# Varying a nanobody against a bacterial nucleotidyltransferase

The target was a bacterial nucleotidyltransferase: MKTDKSINQFGLRESDLAYIVKTLSRFDTIDKAIIFGSRAKGTYRNGSDVDIAIKGTIDLKTIAKLSYLLNQESFMPYKFDIVNYSKTQHGDLKEHIDRVGILIYDKNILQSA

The starting nanobody, numbered sequentially along its chain, was: QLQLVESGGGLVQAGGSLRLSCTASGSMYSMGWFRQGPGKEREFVAYILDDVGLMYYADSVKGRFTISRDNAKNTLYLQMNSLKSEDTAVYYCAALRGFADDELVWGKGTRVTVSS

Computed backbone of the complex, before any changes:
Amino acid sequence: MKTDKSINQFGLRESDLAYIVKTLSRFDTIDKAIIFGSRAKGTYRNGSDVDIAIKGTIDLKTIAKLSYLLNQESFMPYKFDIVNYSKTQHGDLKEHIDRVGILIYDKNILQSA
Amino acid sequence: QLQLVESGGGLVQAGGSLRLSCTASGSMYSMGWFRQGPGKEREFVAYILDDVGLMYYADSVKGRFTISRDNAKNTLYLQMNSLKSEDTAVYYCAALRGFADDELVWGKGTRVTVSS
């Protein structure tokens, strides 16, 4: 995973993943971000959503702003679906995220110092 | 009881190299290195954030340090090249057991001293 234009295991350009992480870091209330769904499983196709669960002190304004920044203000060619991990009920979605989810951002690791 | 044990620290001349190791007593989701220099706060050095190998480096070490892990041995490495006096610190291994865990598990540290 060395060039900015290389495609990573999620089917994303490395530069786009870096942009996603930078965007997440603008929110003091986002502690972690986890890719799940087909891009975490490696079963994605062209046009598959980028499914991201966020953990922290998350309200609806945070989800709406993040979704806007990634879907509308970015020039990335992906469709992002943002969910609040802490609000998932015990069930299929939470089990899926816990089983296949891949951490892409942790504030306490990356902004610690 | 989960444990992290660092090794490989020592005295080295500026421009030299060292390789640090950290062995975990069990499997970890993510692992990385922090350091604390004399009179300074502990700071992020390099981290492998997840089990697919996403790697992050502090700007001060990019191009000089390389993080890697051997999951079969539960061992994390830090290859440190082109060492500078400002790299003098106690280096700590840190890990998350699961991605949703709030707290890092910490090793006891290994001392690196870079002399001019």
């Amino acid at each position: 995973m060395k060039t900015d234009k290389s495609i990573n295991q999620f089917g994303l350009r490395e530069s786009d993943l870096a942009y996603i992480v930078k965007t997440l870091s603008r929110f003091d209330t986002i502690d972690k971000a986890i890719i799940f769904g087909s891009r975490a499983k490696g079963t994605y196709r062209n046009g598959s959503d980028v499914d991201i669960a966020i953990k922290g002190t998350i309200d609806l304004k945070t989800i709406a702003k993040l979704s806007y920044l990634l879907n509308q203000e970015s020039f990335m060619p992906y469709k992002f679906d943002i969910v609040n991990y802490s609000k998932t009920q015990h069930g299929d979605l939470k089990e899926h995220i816990d089983r296949v989810g891949i951490l892409i951002y942790d504030k306490n690791i990356l902004q610690s110092a | 009881q989960l444990q992290l044990v660092e090794s490989g620290g020592g005295l080295v001349q500026a421009g030299g190299s060292l390789r640090l190791s950290c062995t975990a007593s069990g499997s970890m989701y993510s692992m990385g290195w922090f350091r604390q220099g004399p009179g300074k706060e502990r700071e992020f050095v390099a981290y492998i954030l997840d089990d697919v190998g996403l790697m992050y480096y502090a700007d001060s070490v990019k191009g000089r340090f390389t993080i890697s892990r051997d999951n079969a041995k539960n061992t994390l490495y830090l290859q440190m090249n082109s060492l500078k006096s400002e790299d003098t610190a106690v280096y700590y291994c840190a890990a998350l057991r699961g991605f949703a865990d709030d707290e890092l598990v910490w090793g006891k540290g290994t001392r690196v001293t870079v002399s001019s």

All structures and binding outcomes described here were computed rather than measured.

## The binder's third loop

Round 1 made the edit L96M at a binder leucine that rested against target I109. Set against the starting design, the variant was predicted to be a far weaker binder. It could not be placed reliably on the target, so any preference for leucine's compact, branched shape was only an inference. The starting sequence remained the working design.

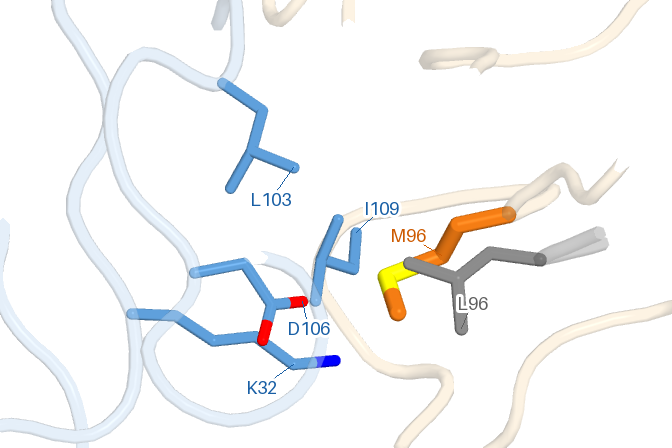
L96M near target K32, L103, D106 and I109, with the old side chain gray, the new one orange and target residues blue. Dashes in these pictures mark polar contacts in a single prediction; some don't hold up in repeat predictions, and the text doesn't count them.

Round 2 combined F99Y and L104I. Binder F99 touched target I34, Y85, I97, D98, G101 and L103, and its backbone hydrogen-bonded to K32; binder L104 lay against target I109. Predicted affinity fell steeply relative to the working design, and both edits were dropped. No trustworthy binding geometry emerged to show whether the added hydroxyl or the shifted branch was responsible.

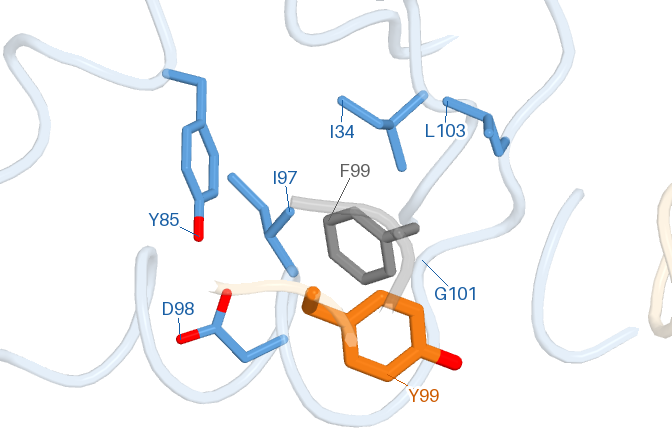
F99Y, laid onto the earlier design's pose, with target I34, Y85, I97, D98, G101 and L103.

Round 3 tried F99M, exchanging the ring on that largely nonpolar patch for a flexible chain. The prediction placed it above the working design, and F99M was carried forward. M99 kept the backbone bond to target K32 and the contacts with I34, I97 and G101, gave up Y85, D98 and L103, and reached I102. Fit apparently mattered more here than breadth of contact.

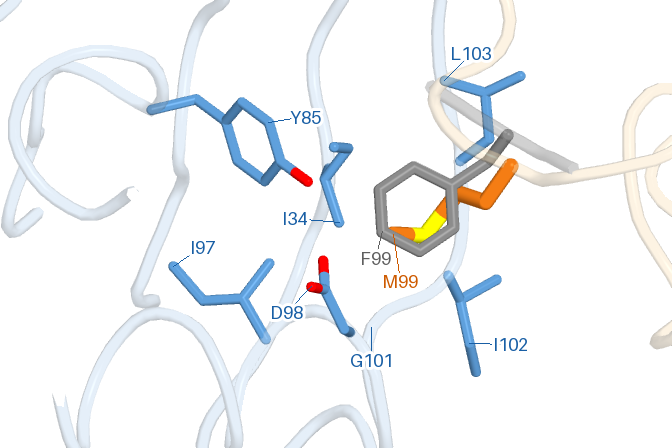
F99M among target I34, Y85, I97, D98, G101, I102 and L103.

Round 4 paired M99Y with D101Y. Both binder residues had bonded to target K32 through their backbones, and M99 also met target I34, I97, G101 and I102. Relative to the working design, computed affinity was greatly lowered, and the pair was set aside. The complex was too uncertain to interpret, though two bulky rings, or the loss of a charge, might have disturbed the loop.

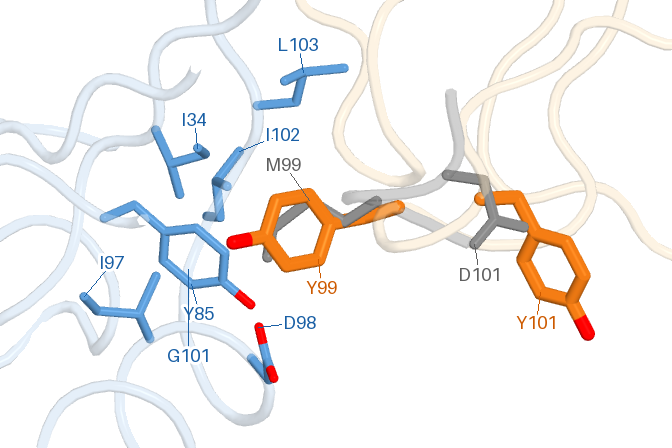
M99Y and D101Y with target I34, Y85, I97, D98 and G101 to L103.

## Along the target's I102 to D106 strand

Round 5 introduced Y29W. Binder Y29 leaned on target L103 and hydrogen-bonded to its backbone. With tryptophan in place, modelled binding was much weaker than for the working design, so tyrosine stayed. The new contacts were uncertain, but tryptophan is larger and lacks the hydroxyl that probably made that bond.

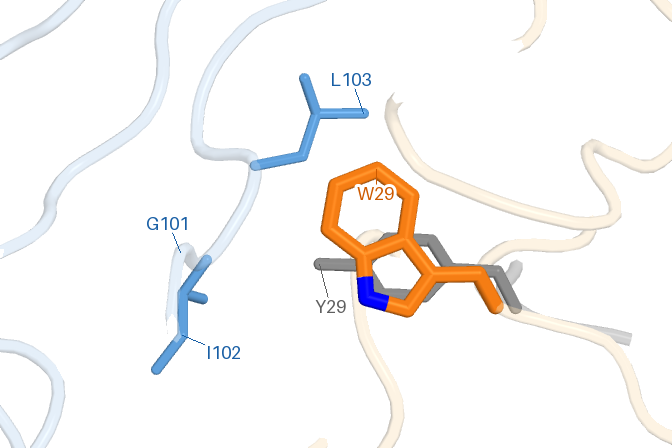
Y29W beside target G101, I102 and L103.

Round 6 made L96R, putting a charge where the binder's leucine had met target I109. The variant was predicted to be a much weaker binder than the working design and was not kept. R96 formed a salt bridge with target D106 but sat near the like charge of target K32. That lysine lost its bonds to the backbones of binder M99 and D101 and paired with binder D102, while M99 gained target D98. The new salt bridges seemingly could not repay the lost packing and hydrogen bonds.

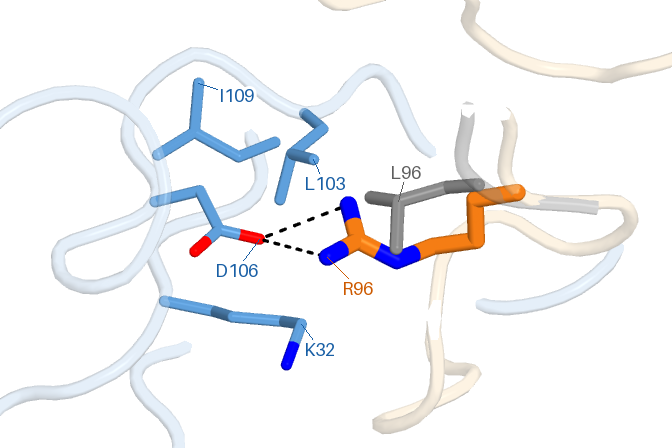
L96R with target K32, L103, D106 and I109.

Round 7 tested V52T at a binder valine touching target Q9 and I102. Expected affinity dropped sharply relative to the working design, which kept its valine. No dependable pose was found. Because threonine nearly matches valine in shape, the likeliest cost was placing a hydroxyl where a methyl had made nonpolar contact.

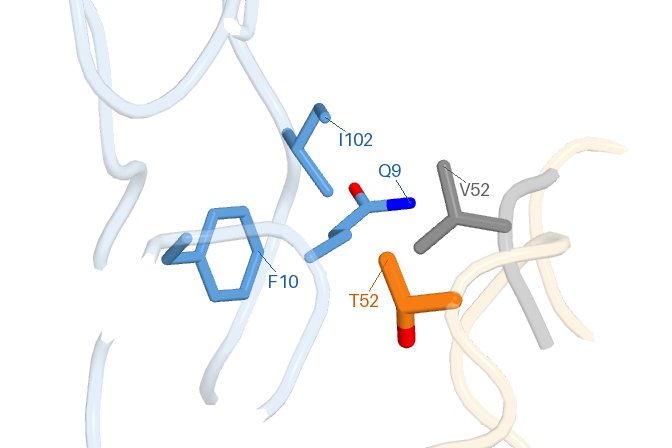
V52T near target Q9, F10 and I102.

Round 8 joined D50G and D102S. Binder D50 lay against target I102, and binder D102 formed a salt bridge with target K55. The calculation put the pair far below the working design, and neither was retained. The binder's placement was unresolved; a loop loosened by glycine, the missing charge pair, or both could have been at fault.

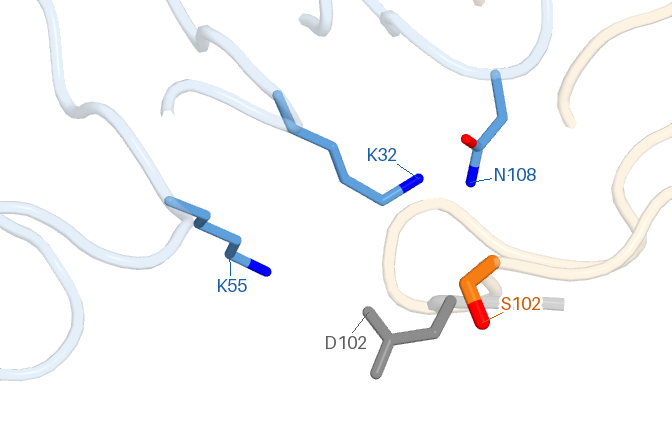
D102S with target K32, K55 and N108.

## Around target Y85, L103 and I109

Round 9 brought A100L. The binder's alanine touched target Y85, and its backbone hydrogen-bonded to target K55. Predicted affinity was raised relative to the working design, and A100L was carried forward alongside F99M. Leucine kept the same partners, while neighbouring M99 traded target I97 for L103. The contacts did not clearly explain the gain, although a larger nonpolar side chain may have covered Y85 more fully.

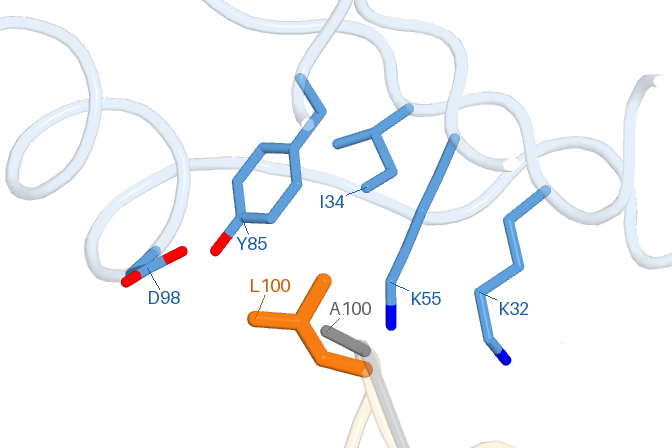
A100L among target K32, I34, K55, Y85 and D98.

Round 10 made L49S at a binder leucine spanning target L103, I104 and Y105. With serine there, computed binding was far weaker than for the working design, and the edit was discarded. S49 only grazed L103, binder D50 lost target I102, and binder L54 lost target L17. The leucine probably both covered the strand and held nearby binder residues in position.

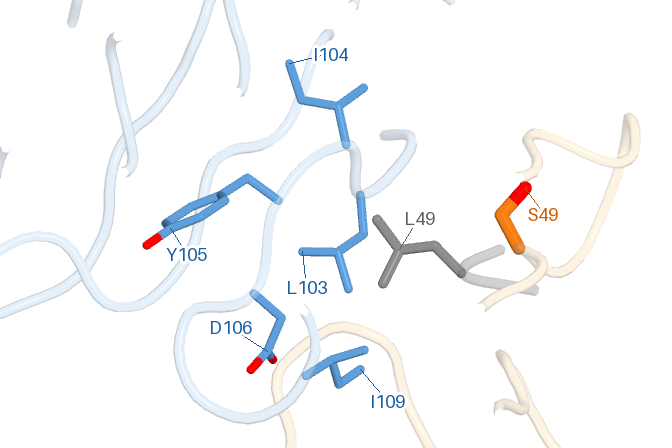
L49S beside target L103, I104, Y105, D106 and I109.

Round 11 combined D50I and L104H, at binder positions that touched target I102 and I109 respectively. Set against the working design, this was a far weaker binder in the prediction, and it was dropped. I50 made no lasting contact, and H104 met target N108 instead of I109. Other contacts shifted too: binder L49 lost target Y105, and binder Y56 moved from target L110 to I109. Either edit could have unsettled the interface.

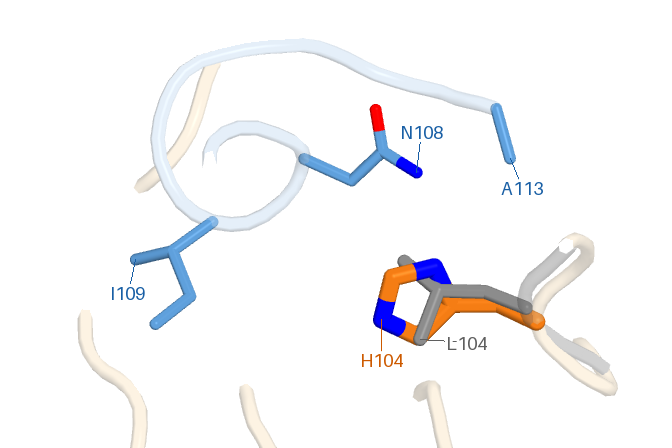
L104H with target N108, I109 and A113.

Round 12 tried Y29V, shortening the binder residue that both touched target L103 and bonded to its backbone. Modelled affinity fell a long way relative to the working design, so Y29 stayed. Valine had no stable hold on the target, and binder V52 lost target I102. Together with Y29W, this suggested that the site needed tyrosine's particular reach and hydroxyl.

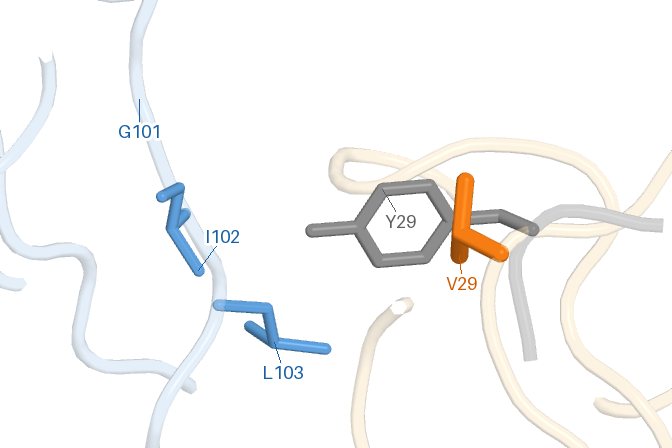
Y29V near target G101, I102 and L103.

Round 13 made L100M, where the binder's leucine touched target Y85 and bonded through its backbone to target K55. The prediction placed it about level with the working design, which kept leucine. Methionine preserved both interactions and added target I34 to no evident benefit. Either of these larger nonpolar side chains seemed to serve.

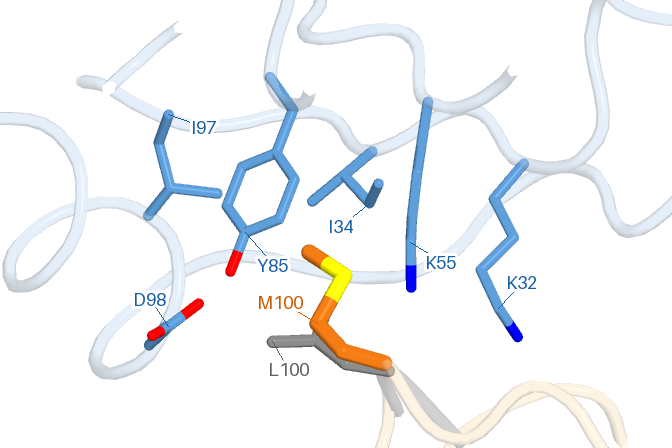
L100M among target K32, I34, K55, Y85, I97 and D98.

## The patch between target I34 and G101

Round 14 examined M99L. Binder M99 now lay against target I34, G101, I102 and L103, with its backbone bonded to K32. Expected affinity was greatly lowered relative to the working design, and methionine was retained. Leucine kept all those partners except I102. That small difference hardly explained so large a loss, but a branched chain may have fitted less well than a slender, flexible one.

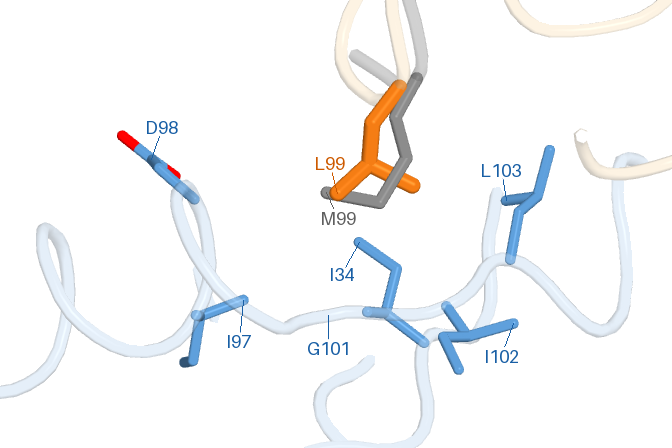
M99L with target I34, I97, D98, G101, I102 and L103.

Round 15 put a polar ring on the same patch with M99H. With histidine in place, predicted binding was much weaker than for the working design, and the edit was rejected. H99 kept target K32, I34 and G101 and hydrogen-bonded to the backbone of I97, and both it and binder L100 reached target D98. However, it lost target I102 and L103. The extra hydrogen bond apparently did not replace that nonpolar packing.

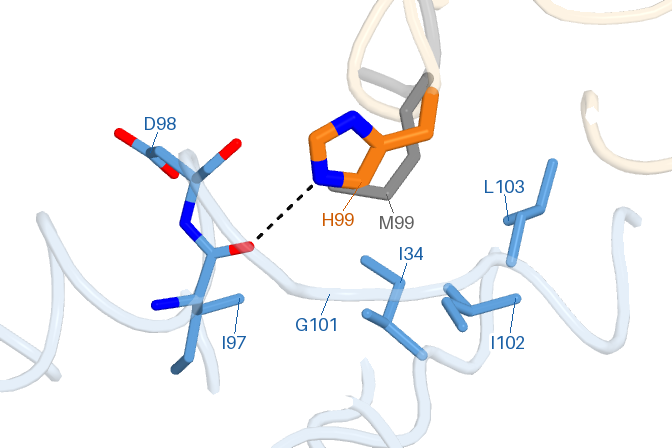
M99H with target I34, I97, D98, G101, I102 and L103.

## The binder's second loop

Round 16 made D50E, lengthening the binder's acidic side chain that rested on target I102. The variant was computed to be a weaker binder than the working design and was not kept. E50 had no persistent target contact, and binder F34 lost a contact with target S112. The extra methylene probably carried the side chain away from I102.

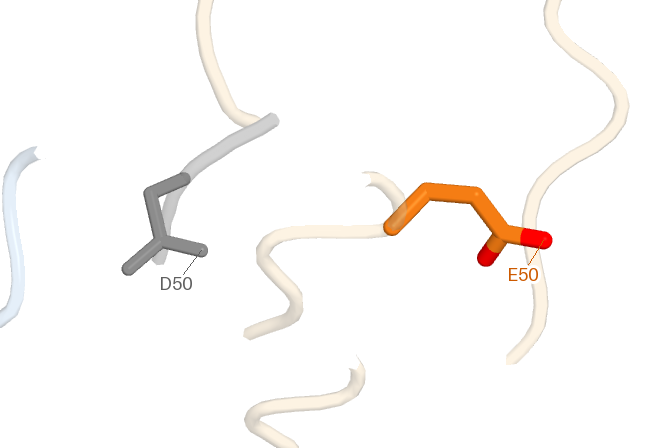
D50E, with the old binder laid onto the new pose and no target residue close enough to draw.

Round 17 paired M28T with D50N. Binder M28 had no regular partner on the target, while D50 touched target I102. Predicted affinity rose relative to the working design, and both edits were carried forward. T28 likewise had no regular partner. N50 kept I102 and added a hydrogen bond to the backbone of target L103, though binder L54 lost target F10. An amide can donate a hydrogen bond where a carboxylate cannot, which offered a plausible reason, but neither edit was tested alone.

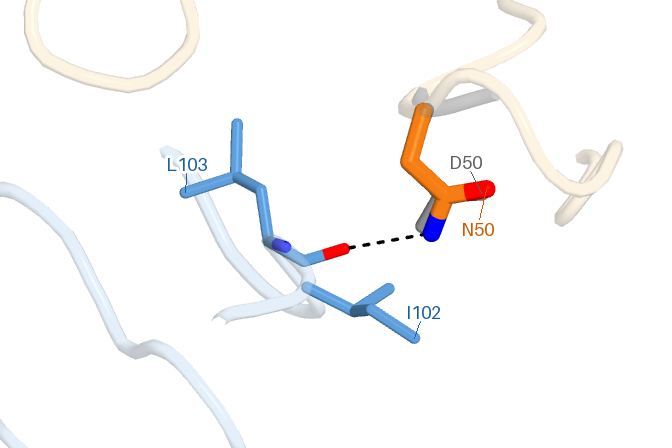
D50N beside target I102 and L103.

Round 18 combined L49Y and V52G. Binder L49 covered target L103, I104 and Y105, and binder V52 met target I102. The calculation placed the pair far below the working design, and both were dropped. Y49 touched L103 and bonded to its backbone but left I104 and Y105, while G52 made no sustained contact. Binder N50 lost both its interactions, and binder L54 traded target L17 for F10. Crowding by the ring, removal of the valine, or both may have displaced the loop.

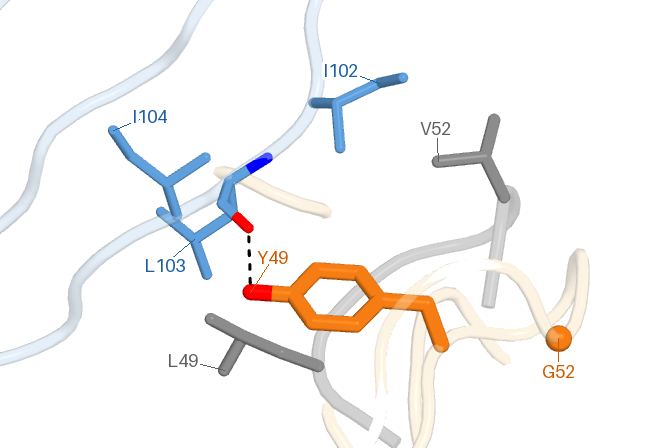
L49Y and V52G, with the old binder laid onto the new pose, beside target I102, L103 and I104.

## The whole interface

The best design carried M28T, D50N, F99M and A100L, and was predicted to bind far better than the start, with a confidently modelled interface: QLQLVESGGGLVQAGGSLRLSCTASGSTYSMGWFRQGPGKEREFVAYILNDVGLMYYADSVKGRFTISRDNAKNTLYLQMNSLKSEDTAVYYCAALRGMLDDELVWGKGTRVTVSS

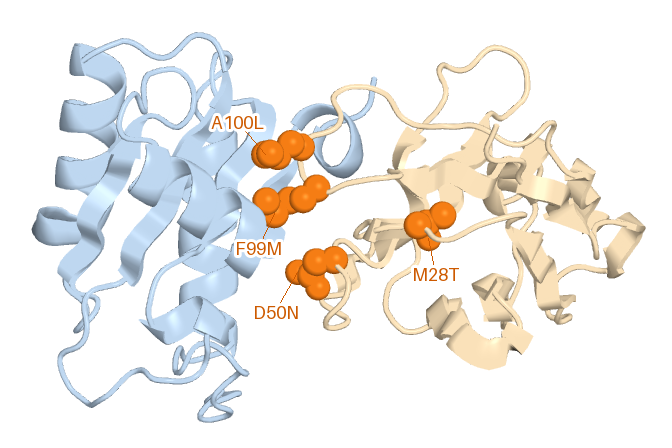
The whole final complex, with the target pale blue, the binder pale orange and the side chains that differ from the start as orange spheres.

The predictions favored a binder that covered the target's I102 to Y105 stretch with nonpolar side chains while hydrogen-bonding to its backbone. Binder L49, V52 and L54 supplied the packing, and Y29, N50 and Y56 the bonds, although L54 and Y56 were never varied and N50 arrived together with T28. Near target I34 and Y85, they favored flexible methionine at binder position 99, the only residue tried there that was seen to reach target I102, and leucine or methionine at position 100.

The favored design also kept binder L96 and L104, with the aromatic F34, F44 and Y47, around target I109 and L110. The backbone of binder residues 99 to 101 and the acid of D102 held target K32 and K55. The predictions argued against a positive charge beside K32, a larger or smaller replacement for binder Y29, serine at 49, threonine at 52 and a longer acid at 50. Even mild exchanges such as L96M and M99L were costly, and a new polar bond did not rescue any variant that gave up nonpolar packing at the edited site.